A binder for this site has to cover an exposed, partly hydrophobic stretch of β-sheet while accommodating the acidic side chains around its rim. Burying nonpolar surface is generally favorable, but stripping water from a carboxylate is costly unless a polar partner takes its place. The target is Immunity protein 10 from Micromonosporaceae, and the binder is a 119-residue nanobody.

Target sequence: MPIEFVAHVTGVDDEDCLVAGIAERADGTGRALIFQAGQEPPDDQDVRLGLDTYCLVTENHGTAYGCVRELTIDGDRLHLEVSADALDDLGLTDTAIRVRLAVPPASIEVLRDHLGRILIYGRADARPAVLRL

Starting nanobody: EVQLVESGGGLVQPGRSLTLSCAASGFQVWLFDTGWYRQAPGKQRELVAAINLEVILYADSVKGRFTISRDNAKNSIYLQMNSLRPEDTALYYCARQNHVPRASGKIYWGQGTQVTVSS

This is the structural model for those sequences.
Amino acid sequence: MPIEFVAHVTGVDDEDCLVAGIAERADGTGRALIFQAGQEPPDDQDVRLGLDTYCLVTENHGTAYGCVRELTIDGDRLHLEVSADALDDLGLTDTAIRVRLAVPPASIEVLRDHLGRILIYGRADARPAVLRL
Amino acid sequence: EVQLVESGGGLVQPGRSLTLSCAASGFQVWLFDTGWYRQAPGKQRELVAAINLEVILYADSVKGRFTISRDNAKNSIYLQMNSLRPEDTALYYCARQNHVPRASGKIYWGQGTQVTVSS
Repeated sequence: MPIEFVAHVTGVDDEDCLVAGIAERADGTGRALIFQAGQEPPDDQDVRLGLDTYCLVTENHGTAYGCVRELTIDGDRLHLEVSADALDDLGLTDTAIRVRLAVPPASIEVLRDHLGRILIYGRADARPAVLRL
Repeated sequence: EVQLVESGGGLVQPGRSLTLSCAASGFQVWLFDTGWYRQAPGKQRELVAAINLEVILYADSVKGRFTISRDNAKNSIYLQMNSLRPEDTALYYCARQNHVPRASGKIYWGQGTQVTVSS
């Protein structure tokens, strides 16, 4: 069963790392997806430790690197597909996640911009096969 | 610009309570690992409590006595400190950091608020 929720909160940050977040409720409860990447190319230590991709963090602090296979945003609807081997690390029950973005269109545009920069960070083989923002 | 401003420190007797506040600006607290650290004179800065989305962590020395919370609407984090002891005396700092371990390592700190617990 695909995971579905309505996001009432989004946010971005590029002060240090690139960050984009999507969350169900303003009070911090419910579903959350946080995407993060560096702004400088990975160094040798990052590569050795497997930290040379973007990462995805979920509301229970589940974390997986380079796990996004598809991400599309069509209007106010976001579709995310993660790799099956990331399910346990992310604490997810399904690889398919569908979000309705109940936020202003300007917030969606900012989200598109940051996600496009985040999801291509690092190793090319970790980039989503489908990225339509 | 990222800023973290702590308040609520003071001089209190052992066994009493204090609430520390951290007002954040220039970023949304829910997007980051945030928390409280403390540094006593001559000692290294140590983690007291952290809140990351729905996950909360405490140092062993404060478990059961301290409670961290976050108010996303006020973009603030709090530390309720109960049953204070003289060894809790320290400068308390609010901090934020990213989830990715190597990706930056940068921690943003406030200027700190002094808590002094003495008879």

Every structure and change in binding here comes from a computational model, and none is measured. Residues are numbered sequentially along each chain, not by an antibody scheme. Each round mutates the reference, meaning the best design so far, and is compared with it.

## Round 1: Position 31

Mutating Leu31 to Thr in CDR1 makes predicted affinity much lower. Leucine lies against the target's Gly11, Val12 and Val19, a nonpolar patch of sheet. The variant cannot be placed reliably on the target, so its contacts are unknown, but threonine is plausibly too short and polar to cover that patch.

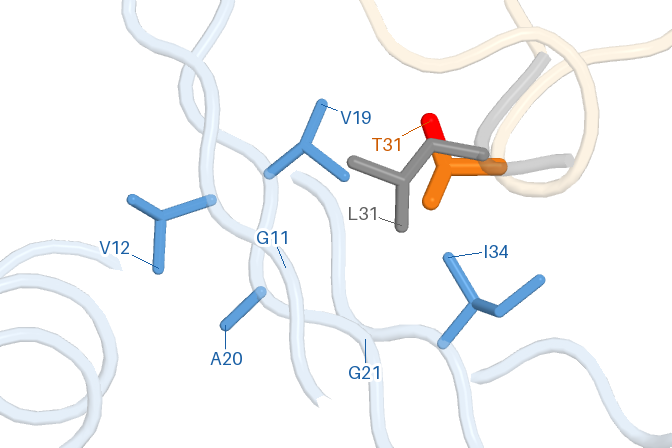
Leu31 to Thr, with the old side chain gray, the new one orange and target residues, including Gly11, Val12 and Val19, blue. Each close-up shows one of several predicted models, with close polar atoms joined by dashes; the text goes by what most predictions agree on, which may be fewer bonds.

## Round 2: Positions 31 and 108

Leu31 to Gln, together with Tyr108 to Phe in CDR3, scores far below the reference. Tyr108 originally touches the target's Asp16, and again the variant has no dependable pose. A polar amide on leucine's nonpolar patch is the natural suspect, although this pair does not separate the two effects.

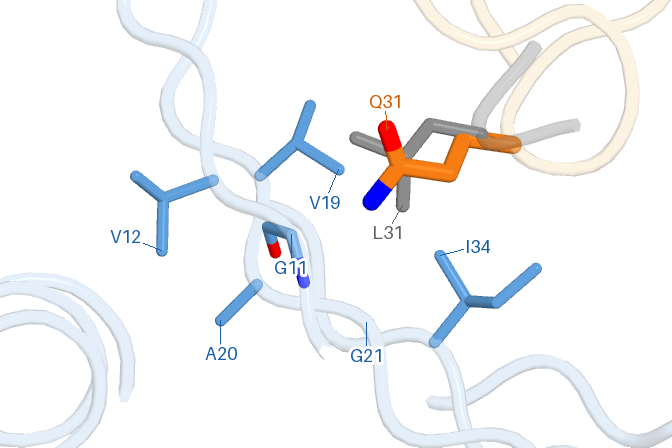
Leu31 to Gln beside target Gly11, Val12, Val19 and Ile34.

## Round 3: Position 102

Arg102 to Lys in CDR3 leaves predicted affinity about the same. Arginine forms salt bridges with the target's Asp43 and Asp46, hydrogen-bonds to Gln45 and leans on Leu51. Lysine keeps only the Gln45 bond, which suggests that these particular salt bridges add little net benefit. Arginine stays.

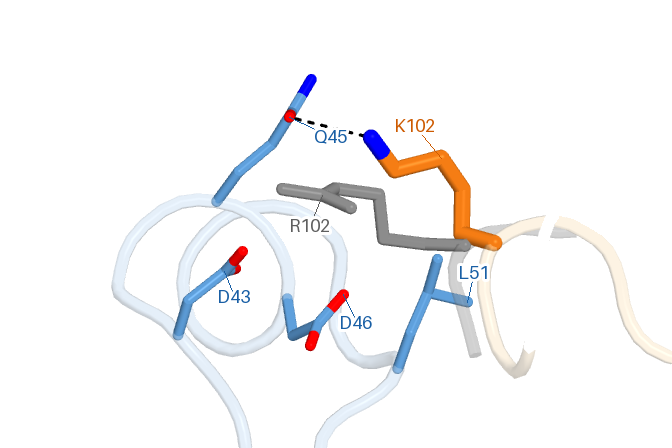
Arg102 to Lys near target Asp43, Gln45, Asp46 and Leu51.

## Round 4: Position 28

Gln28 to Thr in CDR1 is disfavored by the calculation. Glutamine grazes the target's Thr10, Gly11 and Val12, whereas threonine makes no lasting contact. Such light contacts explain the loss only weakly; shorter reach or the effect of β-branching on the loop may contribute.

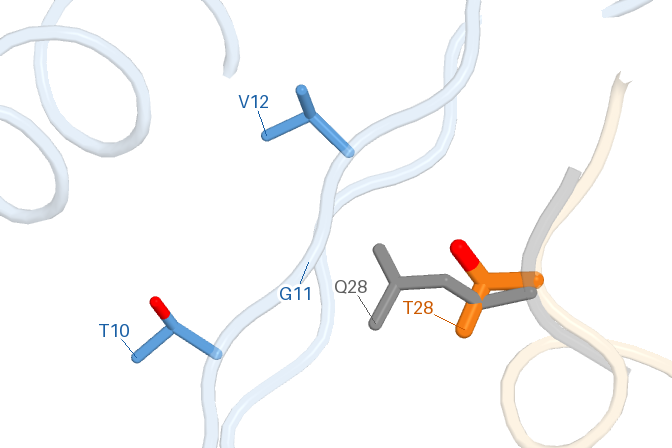
Gln28 to Thr alongside target Thr10, Gly11 and Val12.

## Round 5: Positions 99 and 102

With His99 to Gly and Arg102 to Lys, both in CDR3, the nanobody is predicted to bind more weakly. Glycine retains the backbone hydrogen bond to the target's Gln36 but loses histidine's contact with Ile34 and Val57. Lysine only skims target Asp46 and Leu51. Since lysine alone is neutral in round 3, the missing side chain at 99 is the likelier cause.

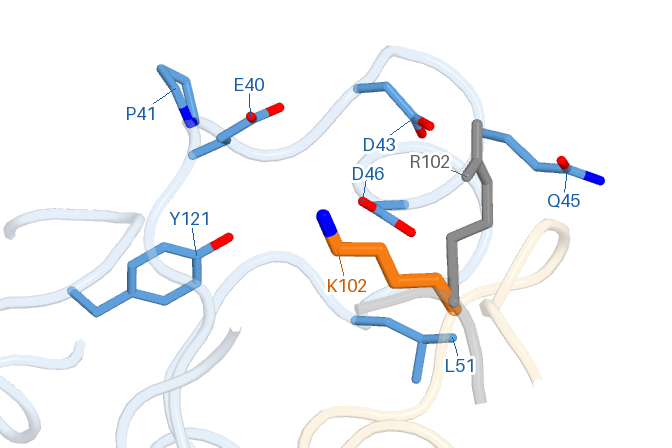
Arg102 to Lys among target residues including Asp43, Gln45, Asp46 and Leu51.

## Round 6: Position 103

Ala103 to Pro in CDR3 scores far above the starting design and becomes the reference. Alanine merely brushes the target's Cys17, while proline settles against Gln45, Leu49 and Leu51, in and beside a target helix. Nearby, binder Val100 gains a backbone hydrogen bond to target Gln36. The ring probably supplies nonpolar contact while restricting the loop to a suitable shape.

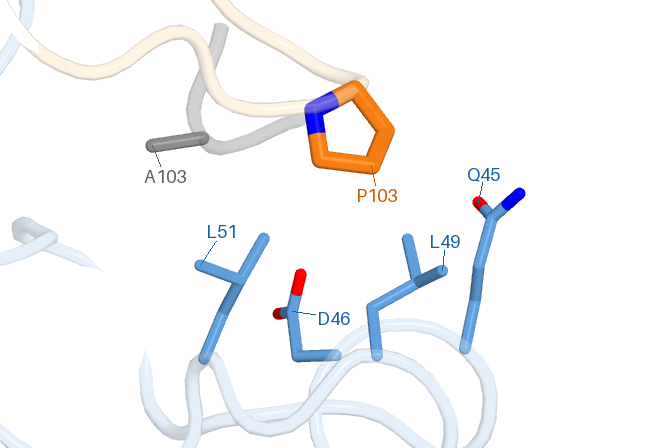
Ala103 to Pro near target Gln45, Leu49 and Leu51, with the old binder overlaid on the new pose.

## Round 7: Position 32

Predicted affinity is lower after the CDR1 mutation Phe32 to Arg. Phenylalanine rests on the target's Asp13 and Val19; arginine still touches Val19 and forms salt bridges with Asp13 and Asp16. However, binder Arg96 trades its bridge to target Asp13 for one to Asp16. The added charge may compete for an occupied partner while giving up a useful aromatic face.

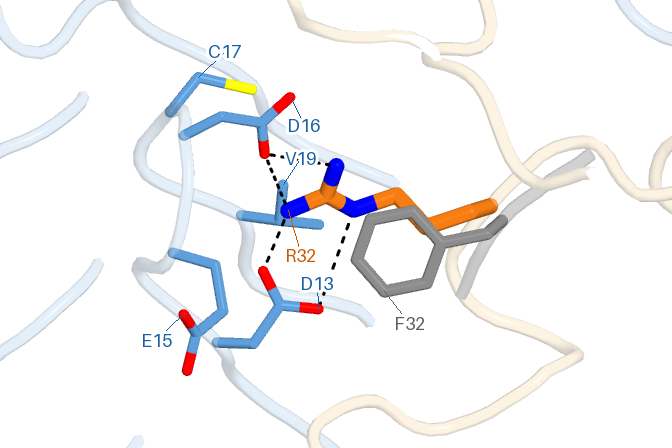
Phe32 to Arg beside target Asp13, Asp16 and Val19.

## Round 8: Position 26

Gly26 to Lys in CDR1 scores level with the reference. Both residues make only glancing contact with the target's Asp13, and lysine forms no salt bridge. Simply placing positive charge near an acidic surface appears insufficient.

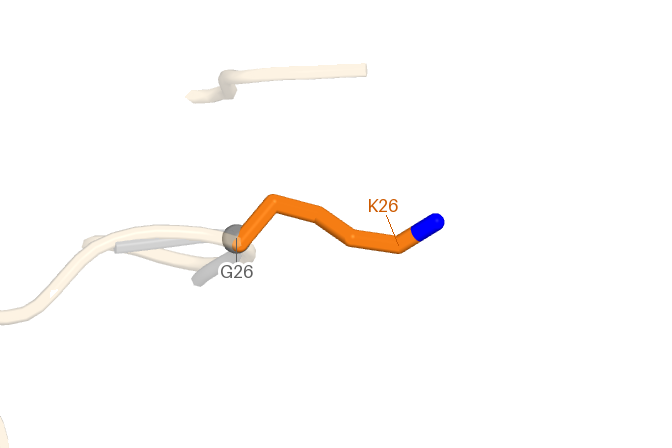
Gly26 to Lys, with no target residue close enough to draw.

## Round 9: Position 26

The calculation is indifferent to Gly26 to Thr. The faint contact with target Asp13 disappears, and binder Glu1 gains a backbone hydrogen bond to target Glu15. Position 26 seems peripheral, and glycine is retained.

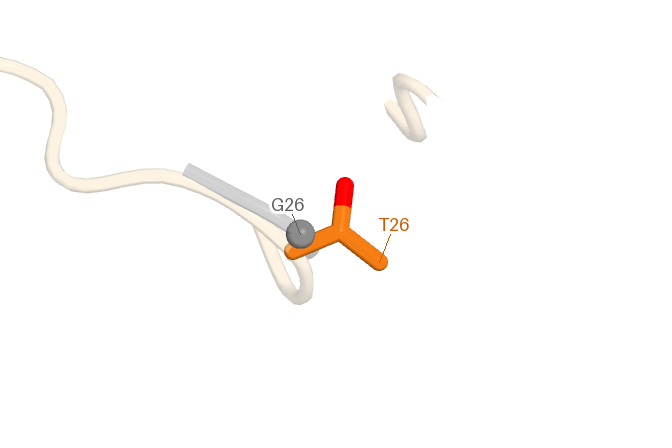
Gly26 to Thr, with no target residue near enough to show.

## Round 10: Position 54

Glu54 to Thr in CDR2 has little effect on predicted affinity and is not kept. Glutamate touches the target's Thr29 and Glu59 and hydrogen-bonds to the Gly30 backbone; threonine instead bonds to Asn60 and the Glu59 backbone. Both share a main-chain hydrogen bond with target Glu59, which may matter more than either side chain.

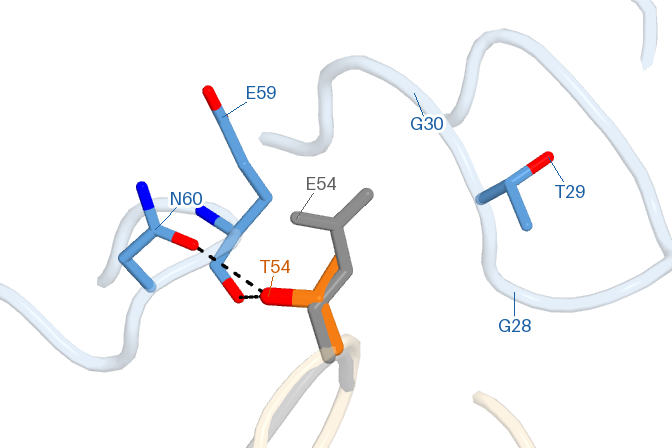
Glu54 to Thr near target Thr29, Gly30, Glu59 and Asn60.

## Round 11: Positions 28 and 54

Gln28 to Leu with Glu54 to Gly scores about the same as the reference, which stands. In that reference, Gln28 hydrogen-bonds to the target's Thr10 backbone, whereas leucine just brushes Thr10 and Gly11. Glycine keeps only the main-chain bond to target Glu59. Unless the effects cancel, neither original side chain is essential, and threonine's penalty at 28 may reflect its shape.

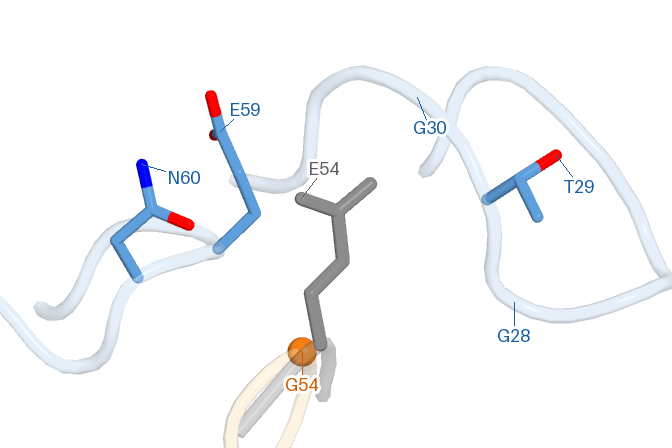
Glu54 to Gly near target Thr29, Gly30 and Glu59.

## Round 12: Position 32

The Phe32 to Tyr variant is predicted to bind more weakly. Tyrosine preserves the contacts with the target's Asp13 and Val19 and adds a hydrogen bond to Asp13, while binder Asn98 loses its bond to target Asp16. As with arginine, the new polar interaction may not repay the cost of shedding water and disturbing its neighbors.

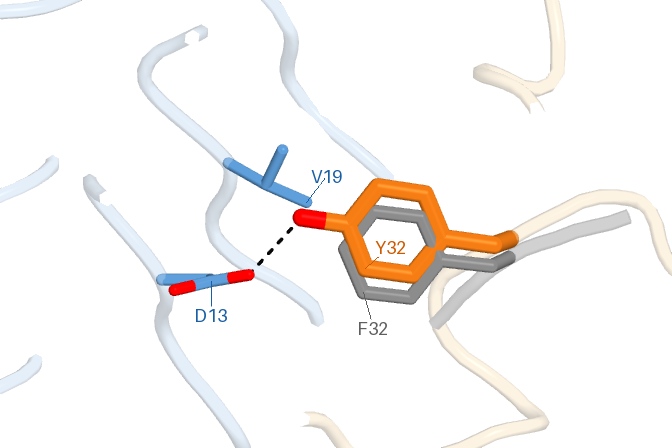
Phe32 to Tyr with target Asp13 and Val19.

## Round 13: Position 96

Arg96 to Leu, at the base of CDR3, scores below the reference. The salt bridge to the target's Asp13 vanishes, and leucine finds no stable partner. Binder Phe32 also loses contact with target Val19. This arginine probably both compensates an interface charge and supports nearby packing.

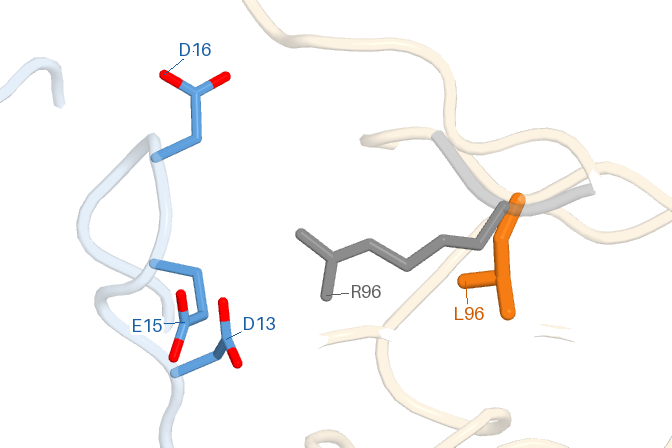
Arg96 to Leu near target Asp13, Glu15 and Asp16.

## Round 14: Position 99

His99 to Leu is favored by the calculation and joins Pro103 in the reference. Histidine contacts the target's Ile34 and Val57; leucine stays against Ile34 and makes backbone hydrogen bonds to Gln36 and His61. Binder Leu31 now reaches target Ile34 too. Taken with the glycine variant, this suggests that the sheet here suits a substantial nonpolar side chain.

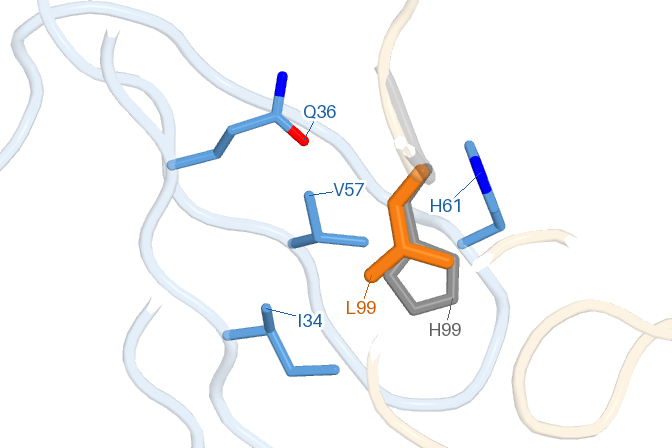
His99 to Leu among target Ile34, Gln36, Val57 and His61.

## Round 15: Positions 31 and 100

Combining Leu31 to Ser with Val100 to Tyr in CDR3 gives far lower predicted affinity. In the reference, leucine covers the target's Gly11, Val12, Val19 and Ile34, and valine meets Cys55 while its backbone bonds to Gln36. No trustworthy pose emerges for the variant. Serine would plausibly leave leucine's patch uncovered, but either mutation could be responsible.

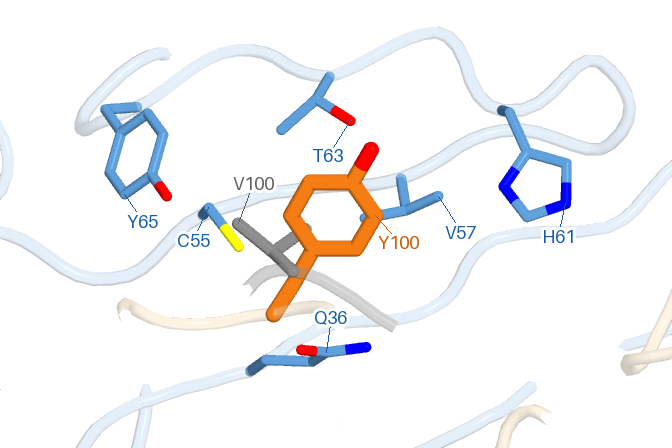
Val100 to Tyr with target residues including Gln36, Cys55 and Tyr65.

## Round 16: Position 100

Val100 to Tyr alone is strongly disfavored by the calculation. The ring touches the target's Gln36, Ala37, Cys55 and Tyr65, but valine's backbone hydrogen bond to Gln36 is gone. Binder Arg102 also loses its contacts with target Cys17 and Gly38 and its bond to the Leu51 backbone. The bulky ring seems to gain its contacts by displacing the surrounding loop.

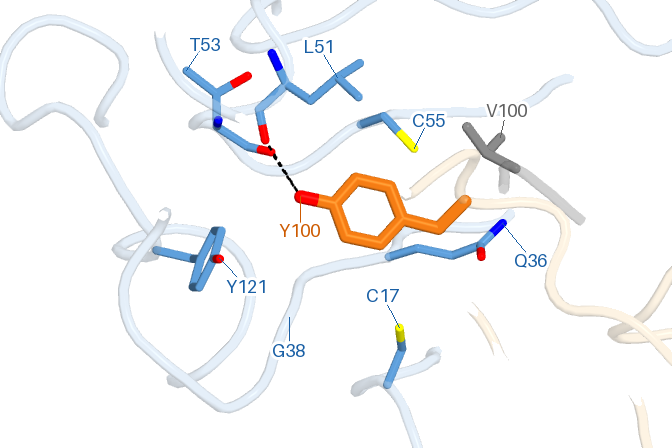
Val100 to Tyr near target Cys17, Gln36, Gly38, Leu51 and Cys55.

## Round 17: Positions 52 and 54

With Asn52 to Ala and Glu54 to Gln in CDR2, predicted affinity is higher, and both are carried forward. Alanine gives up asparagine's hydrogen bond and most of its contact with the target's His61. Glutamine keeps the interactions with target Gly30 and Glu59 and adds a bond to the Gly28 backbone. A neutral amide may suit this acidic neighborhood, though removing the charge brings no gain in rounds 10 and 11. Neither mutation is tested alone, so the credit belongs to the pair.

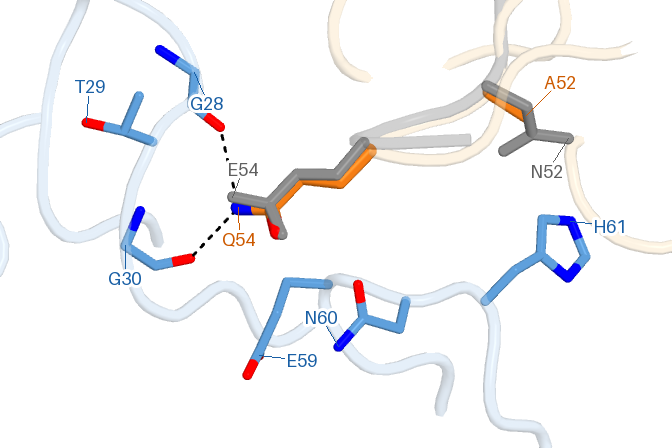
Glu54 to Gln and Asn52 to Ala near target Gly28, Gly30, Glu59 and His61.

## Round 18: Position 100

Val100 to Ser scores on a par with the reference, so valine remains. Serine preserves the backbone bond to the target's Gln36 and exchanges valine's contact with Cys55 and Tyr65 for a hydrogen bond to Tyr65. Set beside tyrosine, this implies that compactness matters more here than polarity.

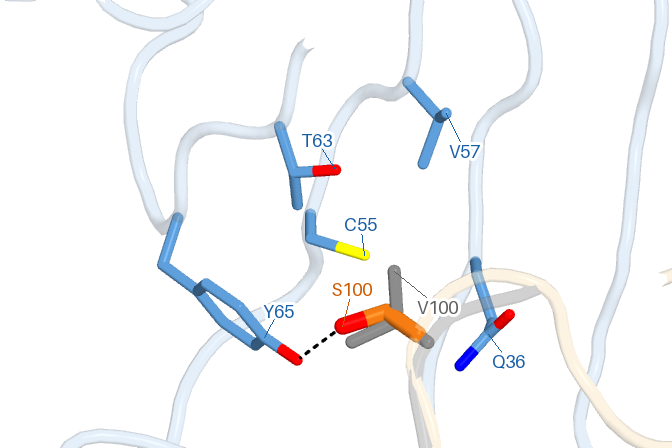
Val100 to Ser beside target Gln36, Cys55 and Tyr65.

## What the predictions favor

The best design of the series is the round 17 variant, which carries Asn52 to Ala, Glu54 to Gln, His99 to Leu and Ala103 to Pro. Its interface is modelled with confidence, and it is predicted to bind far more tightly than the start.

Final nanobody: EVQLVESGGGLVQPGRSLTLSCAASGFQVWLFDTGWYRQAPGKQRELVAAIALQVILYADSVKGRFTISRDNAKNSIYLQMNSLRPEDTALYYCARQNLVPRPSGKIYWGQGTQVTVSS

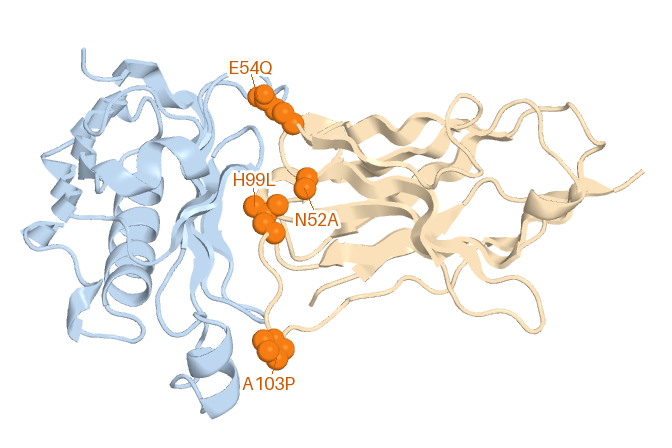
The whole final complex, with the target pale blue, the binder pale orange and side chains that differ from the start as orange spheres.

The predictions favor nonpolar coverage of the target's sheet by binder Leu31, Phe32 and Leu99. Binder Trp30 and Leu53 also lie on this surface, though neither is varied. Proline at 103, against the target's helical edge, gives the largest predicted gain, and arginine at 96 is favored as the partner for target Asp13.

Binder position 100 suits a compact residue, valine or serine, that preserves the backbone bond to target Gln36. In CDR2, Ala52 and Gln54 are favored together, with the main-chain bond to target Glu59 intact. There is latitude at binder position 26, and lysine is tolerated at 102 in the starting design.

The calculation argues against small or polar residues at binder position 31, arginine or tyrosine at 32, threonine at 28, leucine at 96, a bulky ring at 100 and probably glycine at 99. It favors nonpolar side chains that fit the surface while leaving the existing backbone hydrogen bonds in place.